# Side-chain changes in a minibinder against a MalT-like TPR protein

The starting design was a helical minibinder of 63 residues, set against a MalT-like TPR region domain-containing protein from Streptomyces.

Target sequence: MVLRGISELLRAGRAEEAEAQARTFQGAAGRASGRGDLTNVTAAMLAGRAVLAQGRPAQALCELDGLLAELAEPPSMRHYATSLAVRVNRALALCHLERPSEAETECRDVLNALARITQPSVKVELAALLCLVHALNDQGRHEAAETIARGTLSRAEGEAAMALSCGLVRSLNGQGRHEEALAEARKPAPEHGRGGAGAVGLGAATALHGLGRRTEAEAEARQVLADCEQFLPPGHRRTQQTRELLARITSDKLNTE

Starting design: MDPDDFVEKVNPEIKEELRKTYAEGKADPEFKKKYPRIYKIFEELLKKMTDFEKELFMRALAQ

Modelled complex:
């Protein structure tokens, strides 16, 4: 129940509260059942996710590496399975640190490990595939990212499906396929948490700008920026990306109008 | 039955005999006769596992 509450806070964009609760749980659980107990391991992972969501990826990476060192010889099959989820979170931290090649390697290693398990976690598999799409796009390997995103979308629902669709839009924009990216971005989207604020719109604004539809691109980018500032923590990568896009759009308009 | 639940519920003495059974490829007849239900579940669990999963399971039994 406490661990589920922490996860719900993260989905709601309340990462500071999620971290505080995870750390309180770790203190109490460490005294009662020991640091290596599965629930304490899960709380430590959730603390790392909360740290990452707050825009502190170097700290998240450091803590997740420490947790993985403690799991190097997992005492149960559930501990091993949890270690794979920890590795996906580590890979995401690497992406935020602009180390996408390392993130790609981690995601592929997790997917290979899942293939050695009779009943692998679908949730962990989808998270690894999503992170892999993100890492490939960060490397400019947009065709590879597109292939994985399209192949994975049929298996995903809710927030995962939206995140994969955003990855697909990014891959299409990266290939200069802006009409296709815009069409994908404008498909009806499932409801998403605060952490997804502005993701679809950033893709749409990027596509509109690539098509030379500068007035529409500016309007979309300004709406995306407002959403990012309202719902995302300070210094969020998407907010910065949107500011940079808006700056490019407005510079282009000045120089051509 | 979940393999980790099985490990949790079985007495440490029996865990050691199960590890010996796996390592030797044969059960001690006296232990198998005394604990037929536990050995049946153990054998059923092993049938469903990859070699990699069996190694994780034996490590869990050693805890």
């Amino acid at each position: 129940m406490v661990l589920r509450g922490i996860s719900e806070l993260l989905r709601a964009g309340r990462a500071e509260e999620a971290e505080a609760q995870a750390r309180t749980f770790q203190g109490a659980a460490g005294r009662a059942s020991g640091r290596g107990d599965l629930t304490n391991v899960t709380a430590a992972m959730l603390a790392g996710r909360a740290v990452l969501a707050q825009g502190r990826p170097a700290q998240a990476l450091c803590e997740l590496d420490g947790l993985l060192a403690e799991l190097a010889e997992p005492p149960s099959m559930r501990h091993y399975a949890t270690s794979l989820a920890v590795r996906v979170n580590r890979a995401l931290a690497l992406c935020h640190l602009e180390r996408p090649s390392e993130a790609e390697t981690e995601c592929r290693d997790v997917l290979n490990a899942l293939a050695r398990i009779t009943q692998p976690s679908v949730k962990v598999e989808l998270a690894a595939l999503l992170c892999l799409v993100h890492a490939l796009n960060d490397q400019g390997r947009h065709e590879a990212a597109e292939t994985i995103a399209r192949g994975t979308l049929s298996r995903a629902e809710g927030e995962a499906a939206m995140a994969l669709s955003c990855g697909l839009v990014r891959s299409l924009n990266g290939q200069g396929r802006h009409e296709e990216a815009l069409a994908e971005a404008r498909k009806p989207a499932p409801e998403h948490g605060r952490g997804g604020a502005g993701a679809v719109g950033l893709g749409a604004a990027t596509a509109l700008h690539g098509l030379g539809r500068r007035t529409e691109a500016e309007a979309e980018a300004r709406q995306v920026l407002a959403d990012c500032e309202q719902f995302l923590p300070p210094g969020h990568r998407r907010t910065q990306q949107t500011r940079e896009l808006l700056a490019r759009i407005t510079s282009d308009k000045l120089n051509t109008e | 039955m979940d393999p980790d639940d099985f490990v949790e519920k079985v007495n440490p003495e029996i865990k050691e005999e199960l590890r010996k059974t796996y390592a030797e490829g044969k059960a001690d007849p006296e232990f198998k006769k005394k604990y037929p239900r536990i050995y049946k579940i153990f054998e059923e669990l092993l049938k469903k596992m990859t070699d990699f999963e069996k190694e994780l399971f034996m490590r869990a039994l050693a805890q």

The binder met the target mainly through its N-terminus and its last helix, helix 5. At the N-terminus, Asp2 and Asp5 formed salt bridges with target Arg78, while Asp4 hydrogen-bonded to the backbone of target Met77 and Arg78. Binder Pro3, Met49, Glu53 and Phe57 surrounded that methionine. Binder Phe52 and Leu56 lay against target Tyr80, and Lys48, Thr50 and Glu53 made hydrogen bonds along the target stretch from Arg116 to Thr118.

All structures and binding changes described here are computational predictions, not observations. Each design was compared with the baseline, the best design up to that point.

## 1. Phe52→Trp + Arg59→Leu

Predicted binding verdict, Phe52→Trp + Arg59→Leu in the binder: greatly worsened. In helix 5, Phe52 had rested against target Tyr80 and Arg116, and Arg59 against target Pro74. The new design could not be placed reliably on the target. The larger indole ring may have crowded its site, but the loss of the arginine could also have been responsible.

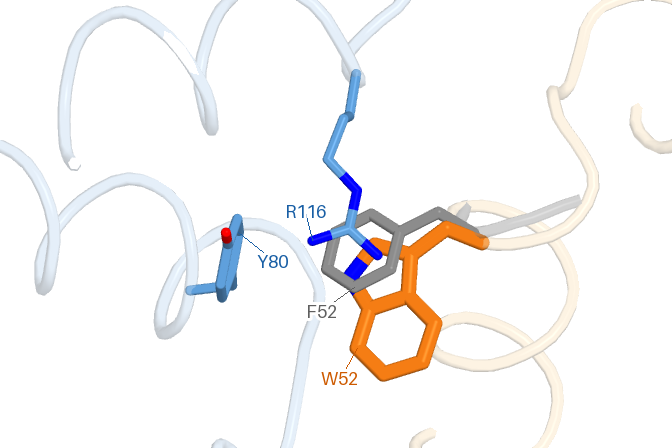
Phe52→Trp overlaid on the baseline pose near target Tyr80 and Arg116, with the old side chain gray, the new one orange and target residues blue. In every panel, a dashed line is a polar contact in that particular model; the description keeps to bonds found in a majority of the models.

## 2. Glu53→Lys

Glu53→Lys made predicted binding much weaker. From helix 5, the glutamate had touched target Met77, Ile117 and Thr118, hydrogen-bonding to both the backbone and side chain of the threonine. With lysine, no dependable arrangement emerged. A carboxylate accepts hydrogen bonds whereas a lysine ammonium group only donates them, so this site probably needed an acceptor.

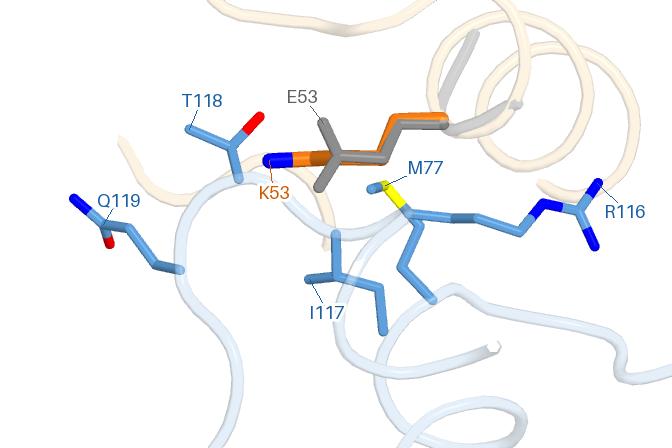
Glu53→Lys overlaid on the baseline pose, with target Met77, Ile117 and Thr118.

## 3. Ala60→Pro + Gln63→Leu

Ala60→Pro + Gln63→Leu was predicted to disfavor complex formation strongly. Binder Ala60 had only grazed target Pro75 and Ser76, and the terminal Gln63 had leaned on Pro75. The new binding geometry was uncertain. Proline lacks a backbone amide hydrogen and may have distorted helix 5, although its effect was not separated from that of the leucine.

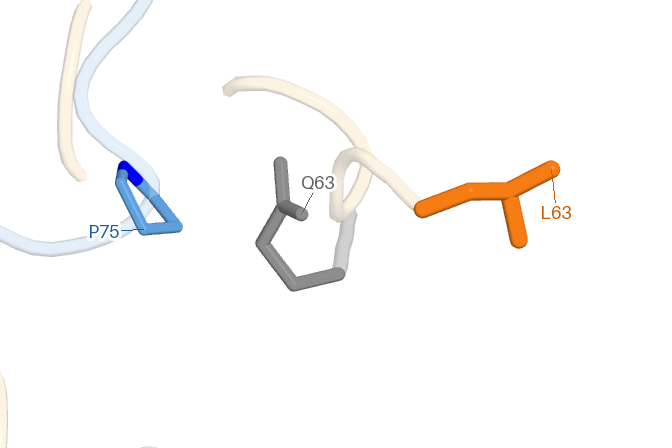
Gln63→Leu overlaid on the baseline pose beside target Pro75.

## 4. Met49→Ser + Glu53→Trp

By prediction, Met49→Ser + Glu53→Trp rendered the binder far less potent at binding the target than the baseline. Both original residues had touched target Met77, with Met49 reaching it from the loop before helix 5. The design found no convincing position. Serine offered less nonpolar surface, and tryptophan replaced the carboxylate facing target Thr118 with a bulky ring. Either could have been costly.

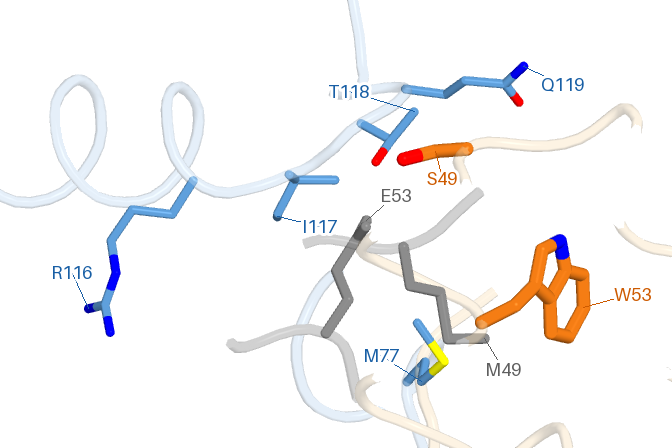
Met49→Ser + Glu53→Trp overlaid on the baseline pose, with target Met77, Ile117 and Thr118.

## 5. Glu16→Lys + Glu53→Asp

Predicted binding verdict, Glu16→Lys + Glu53→Asp in the binder: improved. Position 16, in helix 2, had no lasting target contact with either residue. Asp53 retained the glutamate's contacts, including both hydrogen bonds to target Thr118. In addition, the backbone of binder Thr50 gained a hydrogen bond to that threonine, and binder Phe52 reached target Ile117.

Aspartate carries the same acceptor group on a chain one carbon shorter, which may have let the partners sit closer. A contribution from Lys16 could not be excluded. Both changes entered the baseline.

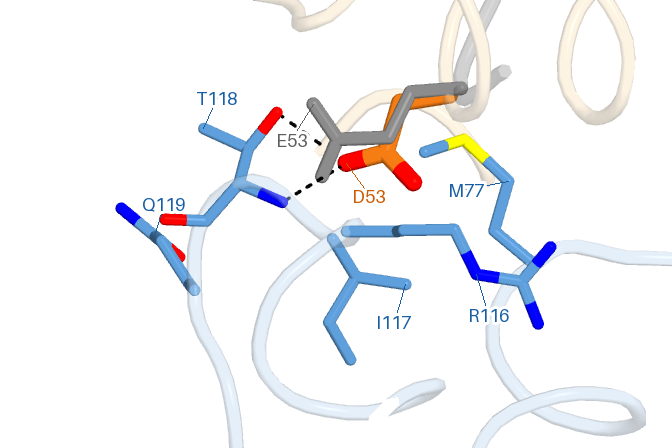
Glu53→Asp with target Met77, Arg116, Ile117 and Thr118.

## 6. Asp4→Ala + Leu56→Arg

Asp4→Ala + Leu56→Arg made computed binding far weaker, and left the binder's placement unresolved. Alanine could not reproduce the side-chain hydrogen bonding of Asp4, in helix 1, to the backbone of target Met77 and Arg78. Arginine put a charge where Leu56, in helix 5, had made a nonpolar contact with target Tyr80. Both were plausible causes.

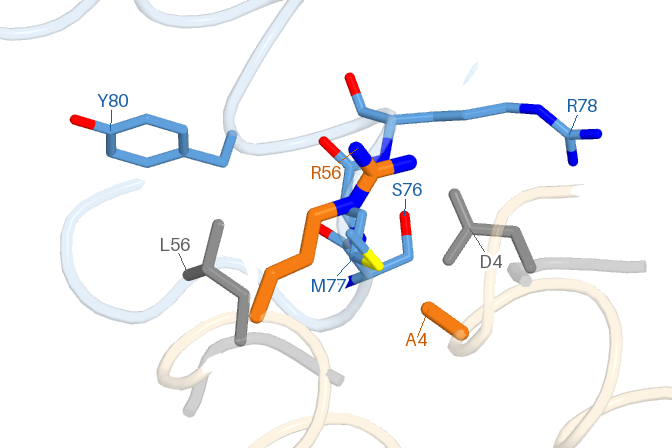
Asp4→Ala + Leu56→Arg overlaid on the baseline pose, with target Met77, Arg78 and Tyr80.

## 7. Phe52→Gln + Asp53→Met

Phe52→Gln + Asp53→Met likely disfavored complex formation, by a large predicted margin. No trustworthy complex was obtained. The changes removed the binder's aromatic ring from target Tyr80, Arg116 and Ile117, and its carboxylate from target Thr118. Methionine is a poor hydrogen-bond acceptor, so the result fitted the reading of design 2 without isolating position 53.

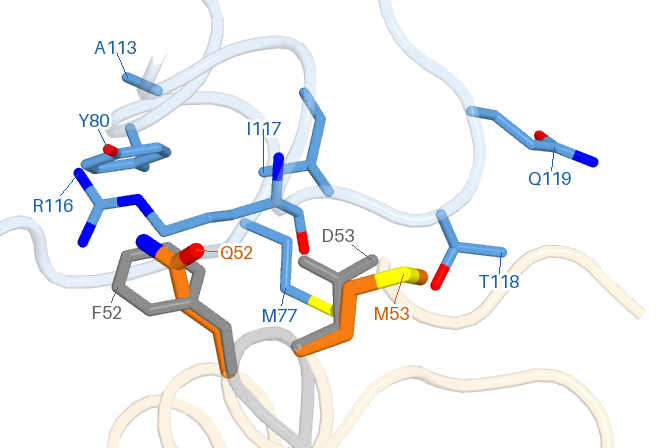
Phe52→Gln + Asp53→Met overlaid on the baseline pose, with target Tyr80, Arg116, Ile117 and Thr118.

## 8. Lys9→Gln

Relative to the baseline, Lys9→Gln was expected to render the binder much less potent at binding the target. Neither residue at this helix 1 position made a persistent target contact, so the contacts did not explain the loss. An effect of the missing positive charge on the binder's own structure was one possibility.

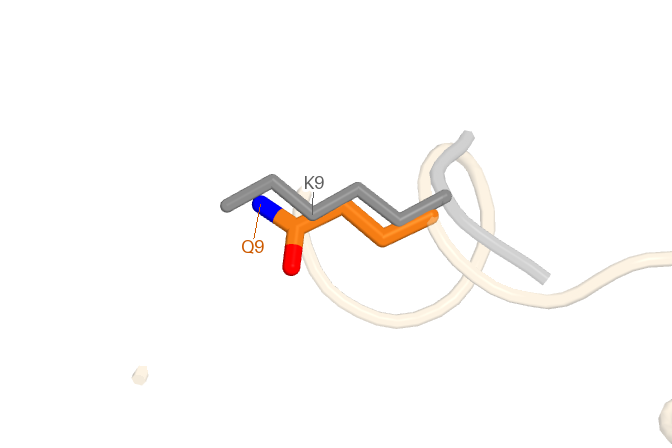
Lys9→Gln, with no target residue near enough to be drawn.

## 9. Phe6→Leu

Predicted binding verdict, Phe6→Leu in the binder: sharply worsened. Phe6 had no regular contact with the target, yet the leucine design could not be positioned with confidence. The ring may have supported helix 1, just beside the binder aspartates that engaged target Arg78.

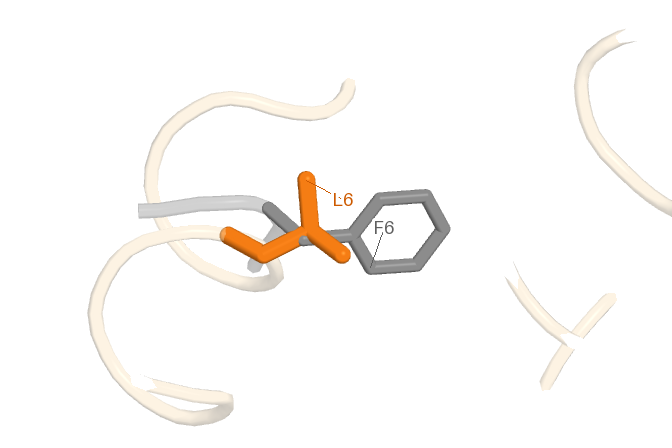
Phe6→Leu overlaid on the baseline pose, with no target residue in range.

## 10. Thr50→Tyr + Gln63→Lys

Thr50→Tyr + Gln63→Lys made modelled binding much weaker, with no well-defined complex. Binder Thr50, in the loop before helix 5, had hydrogen-bonded to the backbone of target Arg116 and, through its own backbone, to target Thr118. Tyrosine holds its hydroxyl much farther out and may not have fitted so close an approach. Lysine also added a charge where Gln63 had touched target Pro75.

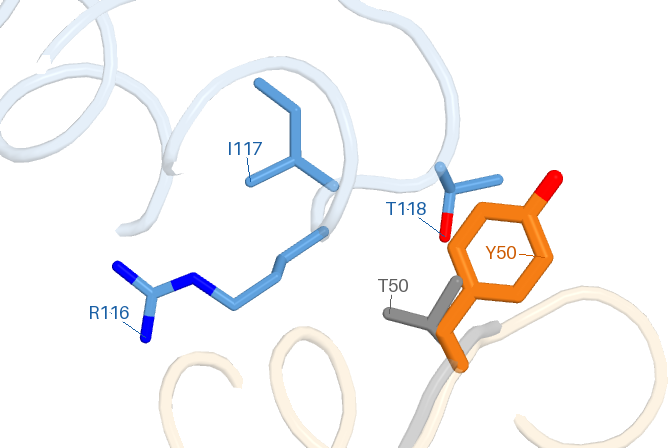
Thr50→Tyr overlaid on the baseline pose, with target Arg116, Ile117 and Thr118.

## 11. Arg59→Trp + Gln63→Met

Arg59→Trp + Gln63→Met was computed to disfavor complex formation heavily. Binder Arg59 had only brushed target Pro74, while Gln63 had rested on target Pro75. Those modest contacts did little to explain why the new design lacked a reliable placement. The end of the binder may have needed its polar groups beside this target loop, which included the acidic Glu73.

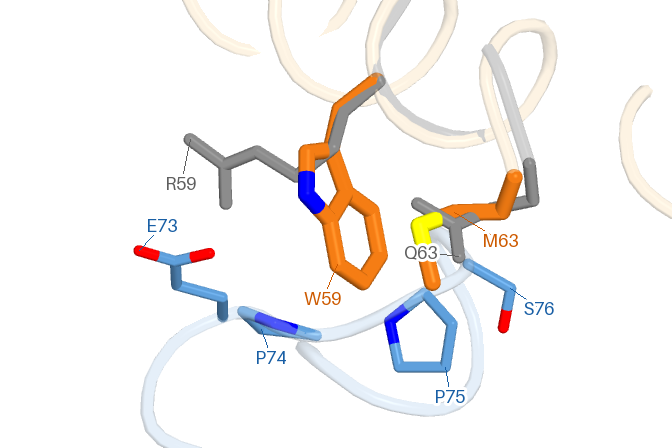
Arg59→Trp + Gln63→Met overlaid on the baseline pose, with target Glu73, Pro74 and Pro75.

## 12. Asn11→Ser + Ala60→Val

Asn11→Ser + Ala60→Val was predicted to render the binder more potent at binding the target than the baseline. Loop position 11 made no sustained target contact before or after. Val60, however, settled against target Pro75 and Ser76, which alanine had hardly reached. Binder Asp4 gained a salt bridge with target Arg78, Thr50 came to rest against target Arg116, and Leu56 reached target Met77. Binder Gln63 lost its contact with Pro75.

Valine's two extra methyl groups probably filled a small gap, though the serine may also have contributed. Both changes were carried forward.

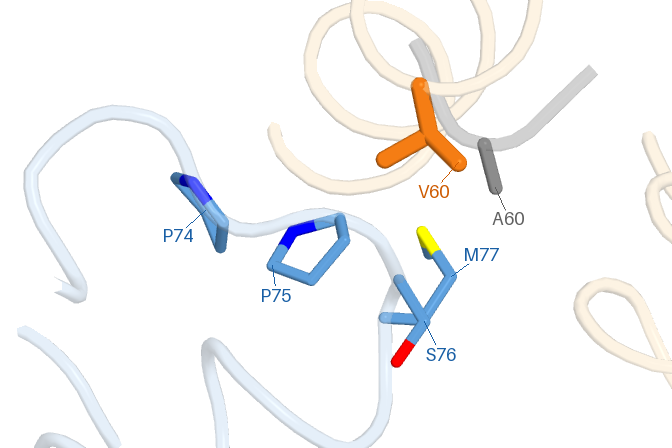
Ala60→Val with target Pro74, Pro75, Ser76 and Met77.

## 13. Leu56→Tyr + Phe57→Gly

Predicted binding verdict, Leu56→Tyr + Phe57→Gly in the binder: greatly worsened. Both helix 5 residues had touched target Met77, and Leu56 also met target Tyr80. The new arrangement was uncertain. Glycine removed a large nonpolar surface and tends to destabilize helices, while tyrosine may have fitted the leucine's space poorly.

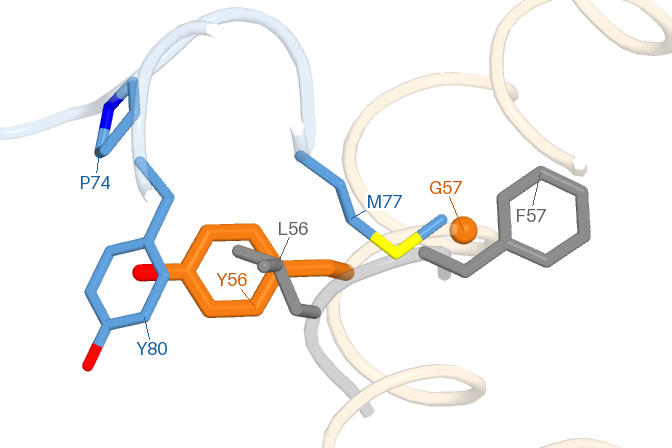
Leu56→Tyr + Phe57→Gly with target Pro74, Met77 and Tyr80.

## 14. Lys48→Asn + Leu56→Val

Lys48→Asn + Leu56→Val made predicted binding far weaker, although many contacts survived. Position 48, in helix 4, only skimmed target Thr118 with either residue, and Val56 still touched target Met77 and Tyr80. Binder Asp53 lost its contact with Met77, and Gln63 lost a hydrogen bond that it had by then formed with the backbone of target Pro74. Binder Arg59 gained a hydrogen bond to the backbone of target Ala72, and Val60 reached Met77.

The shorter, β-branched valine may have shifted helix 5, but this exchange of contacts did not clearly account for so large a loss.

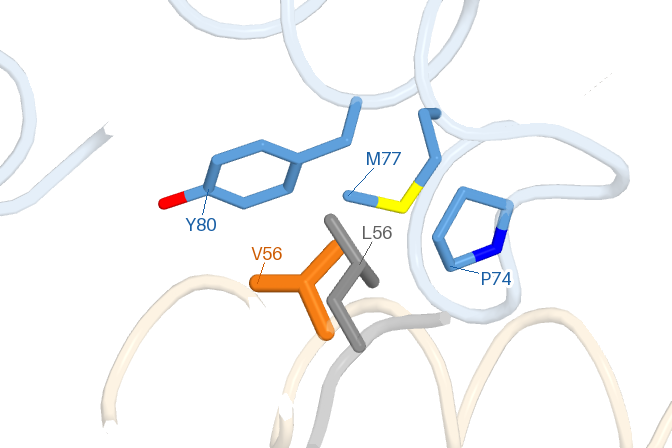
Leu56→Val with target Pro74, Met77 and Tyr80.

## 15. Ile14→Val

Ile14→Val likely left complex formation about unaffected, according to the prediction. Neither side chain at this helix 2 position engaged the target consistently, and the removal of one carbon was apparently tolerated. The baseline kept Ile14.

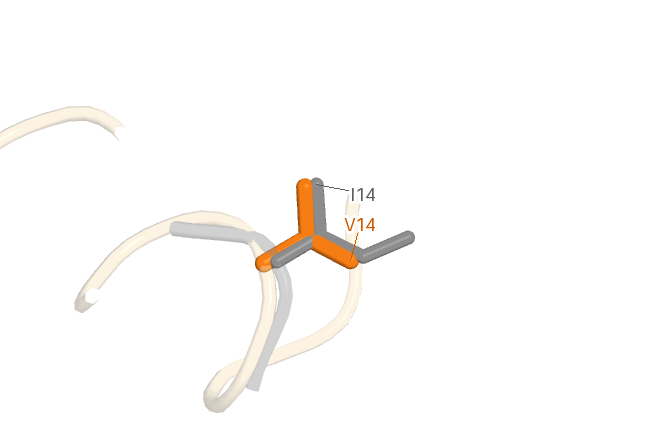
Ile14→Val, with no target residue close enough to appear.

## 16. Glu17→Gln

Glu17→Gln was computed to render the binder more potent at binding the target than the baseline. The change removed a negative charge from helix 2 with little difference in size. Neither residue held a target contact, so any benefit was presumably indirect, perhaps through the binder's internal charge balance. Gln17 joined the baseline.

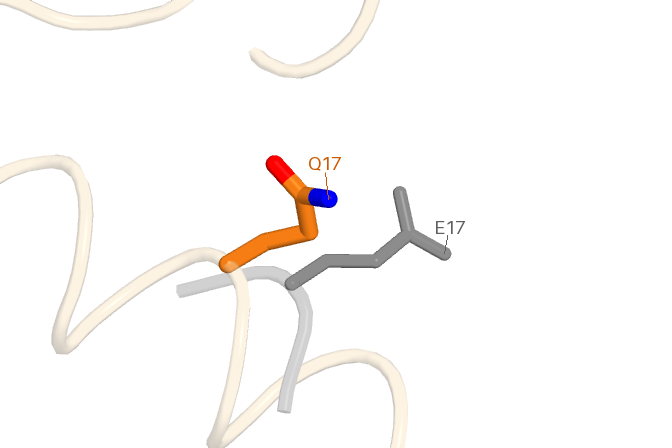
Glu17→Gln, with no target residue within drawing range.

## 17. Asp4→Ser + Phe52→Val

Predicted binding verdict, Asp4→Ser + Phe52→Val in the binder: much worsened, with no dependable placement. Binder Asp4 had touched target Ser76, Met77 and Arg78, hydrogen-bonded to the backbone of the last two, and paired with the arginine's charge. Serine could not supply that salt bridge. Valine also offered less surface than Phe52 to target Tyr80, Arg116 and Ile117, so two parts of the interface may have suffered at once.

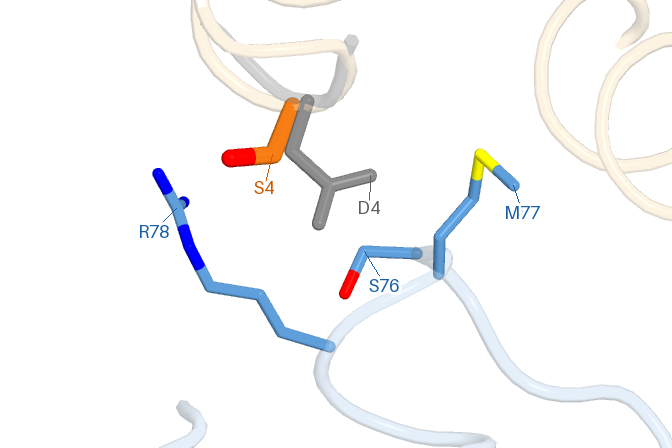
Asp4→Ser overlaid on the baseline pose, with target Ser76, Met77 and Arg78.

## 18. Phe6→Leu

Phe6→Leu, now applied to the updated baseline, made predicted binding weaker. Neither residue kept a target contact. The penalty was smaller than in design 9 but ran in the same direction, consistent with a supporting role for the ring within the binder.

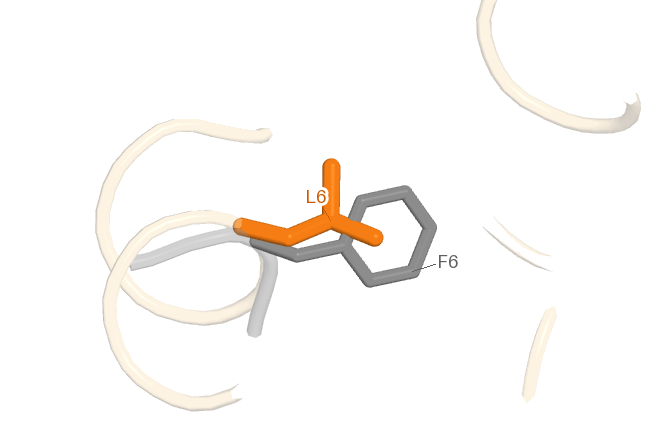
Phe6→Leu, with no target residue nearby to be drawn.

## What the predictions favored for this target

The best design overall was design 16, which carried Asn11→Ser + Glu16→Lys + Glu17→Gln + Glu53→Asp + Ala60→Val. Its predicted binding was far better than that of the starting design, and its interface was modelled with confidence.

Final design: MDPDDFVEKVSPEIKKQLRKTYAEGKADPEFKKKYPRIYKIFEELLKKMTDFDKELFMRVLAQ

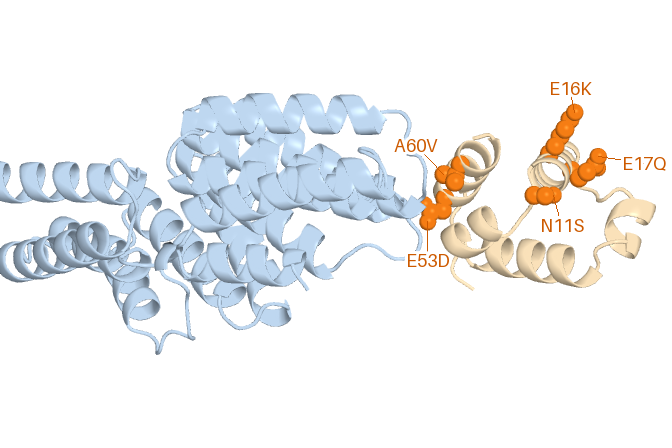
The final complex, with the target pale blue, the binder pale orange and the side chains that differ from the start as orange spheres.

The predictions favored two acidic anchors. Binder Asp2, Asp4 and Asp5 paired with target Arg78, with Asp4 also bonding to the target backbone. Binder Asp53 hydrogen-bonded to target Thr118, helped by the compact Thr50. Glutamate also served at position 53, whereas designs with lysine, tryptophan or methionine there fared badly.

Around these anchors, the favored surface was nonpolar and closely fitted. Binder Pro3, Met49, Leu56 and Phe57 enclosed target Met77, Phe52 and Leu56 covered target Tyr80, and the small Val60 met target Pro75 and Ser76. At the edge, the best design kept polar residues, with binder Arg59 forming a salt bridge to target Glu73 and Gln63 bonding to the backbone of target Pro74.

The predictions argued against removing the carboxylates at binder positions 4 and 53, replacing Phe52 or Leu56, and putting proline or glycine into helix 5, although most of that evidence came from paired changes. They also favored keeping binder Phe6 and Lys9, whose individual replacement weakened predicted binding even though neither had a steady hold on the target.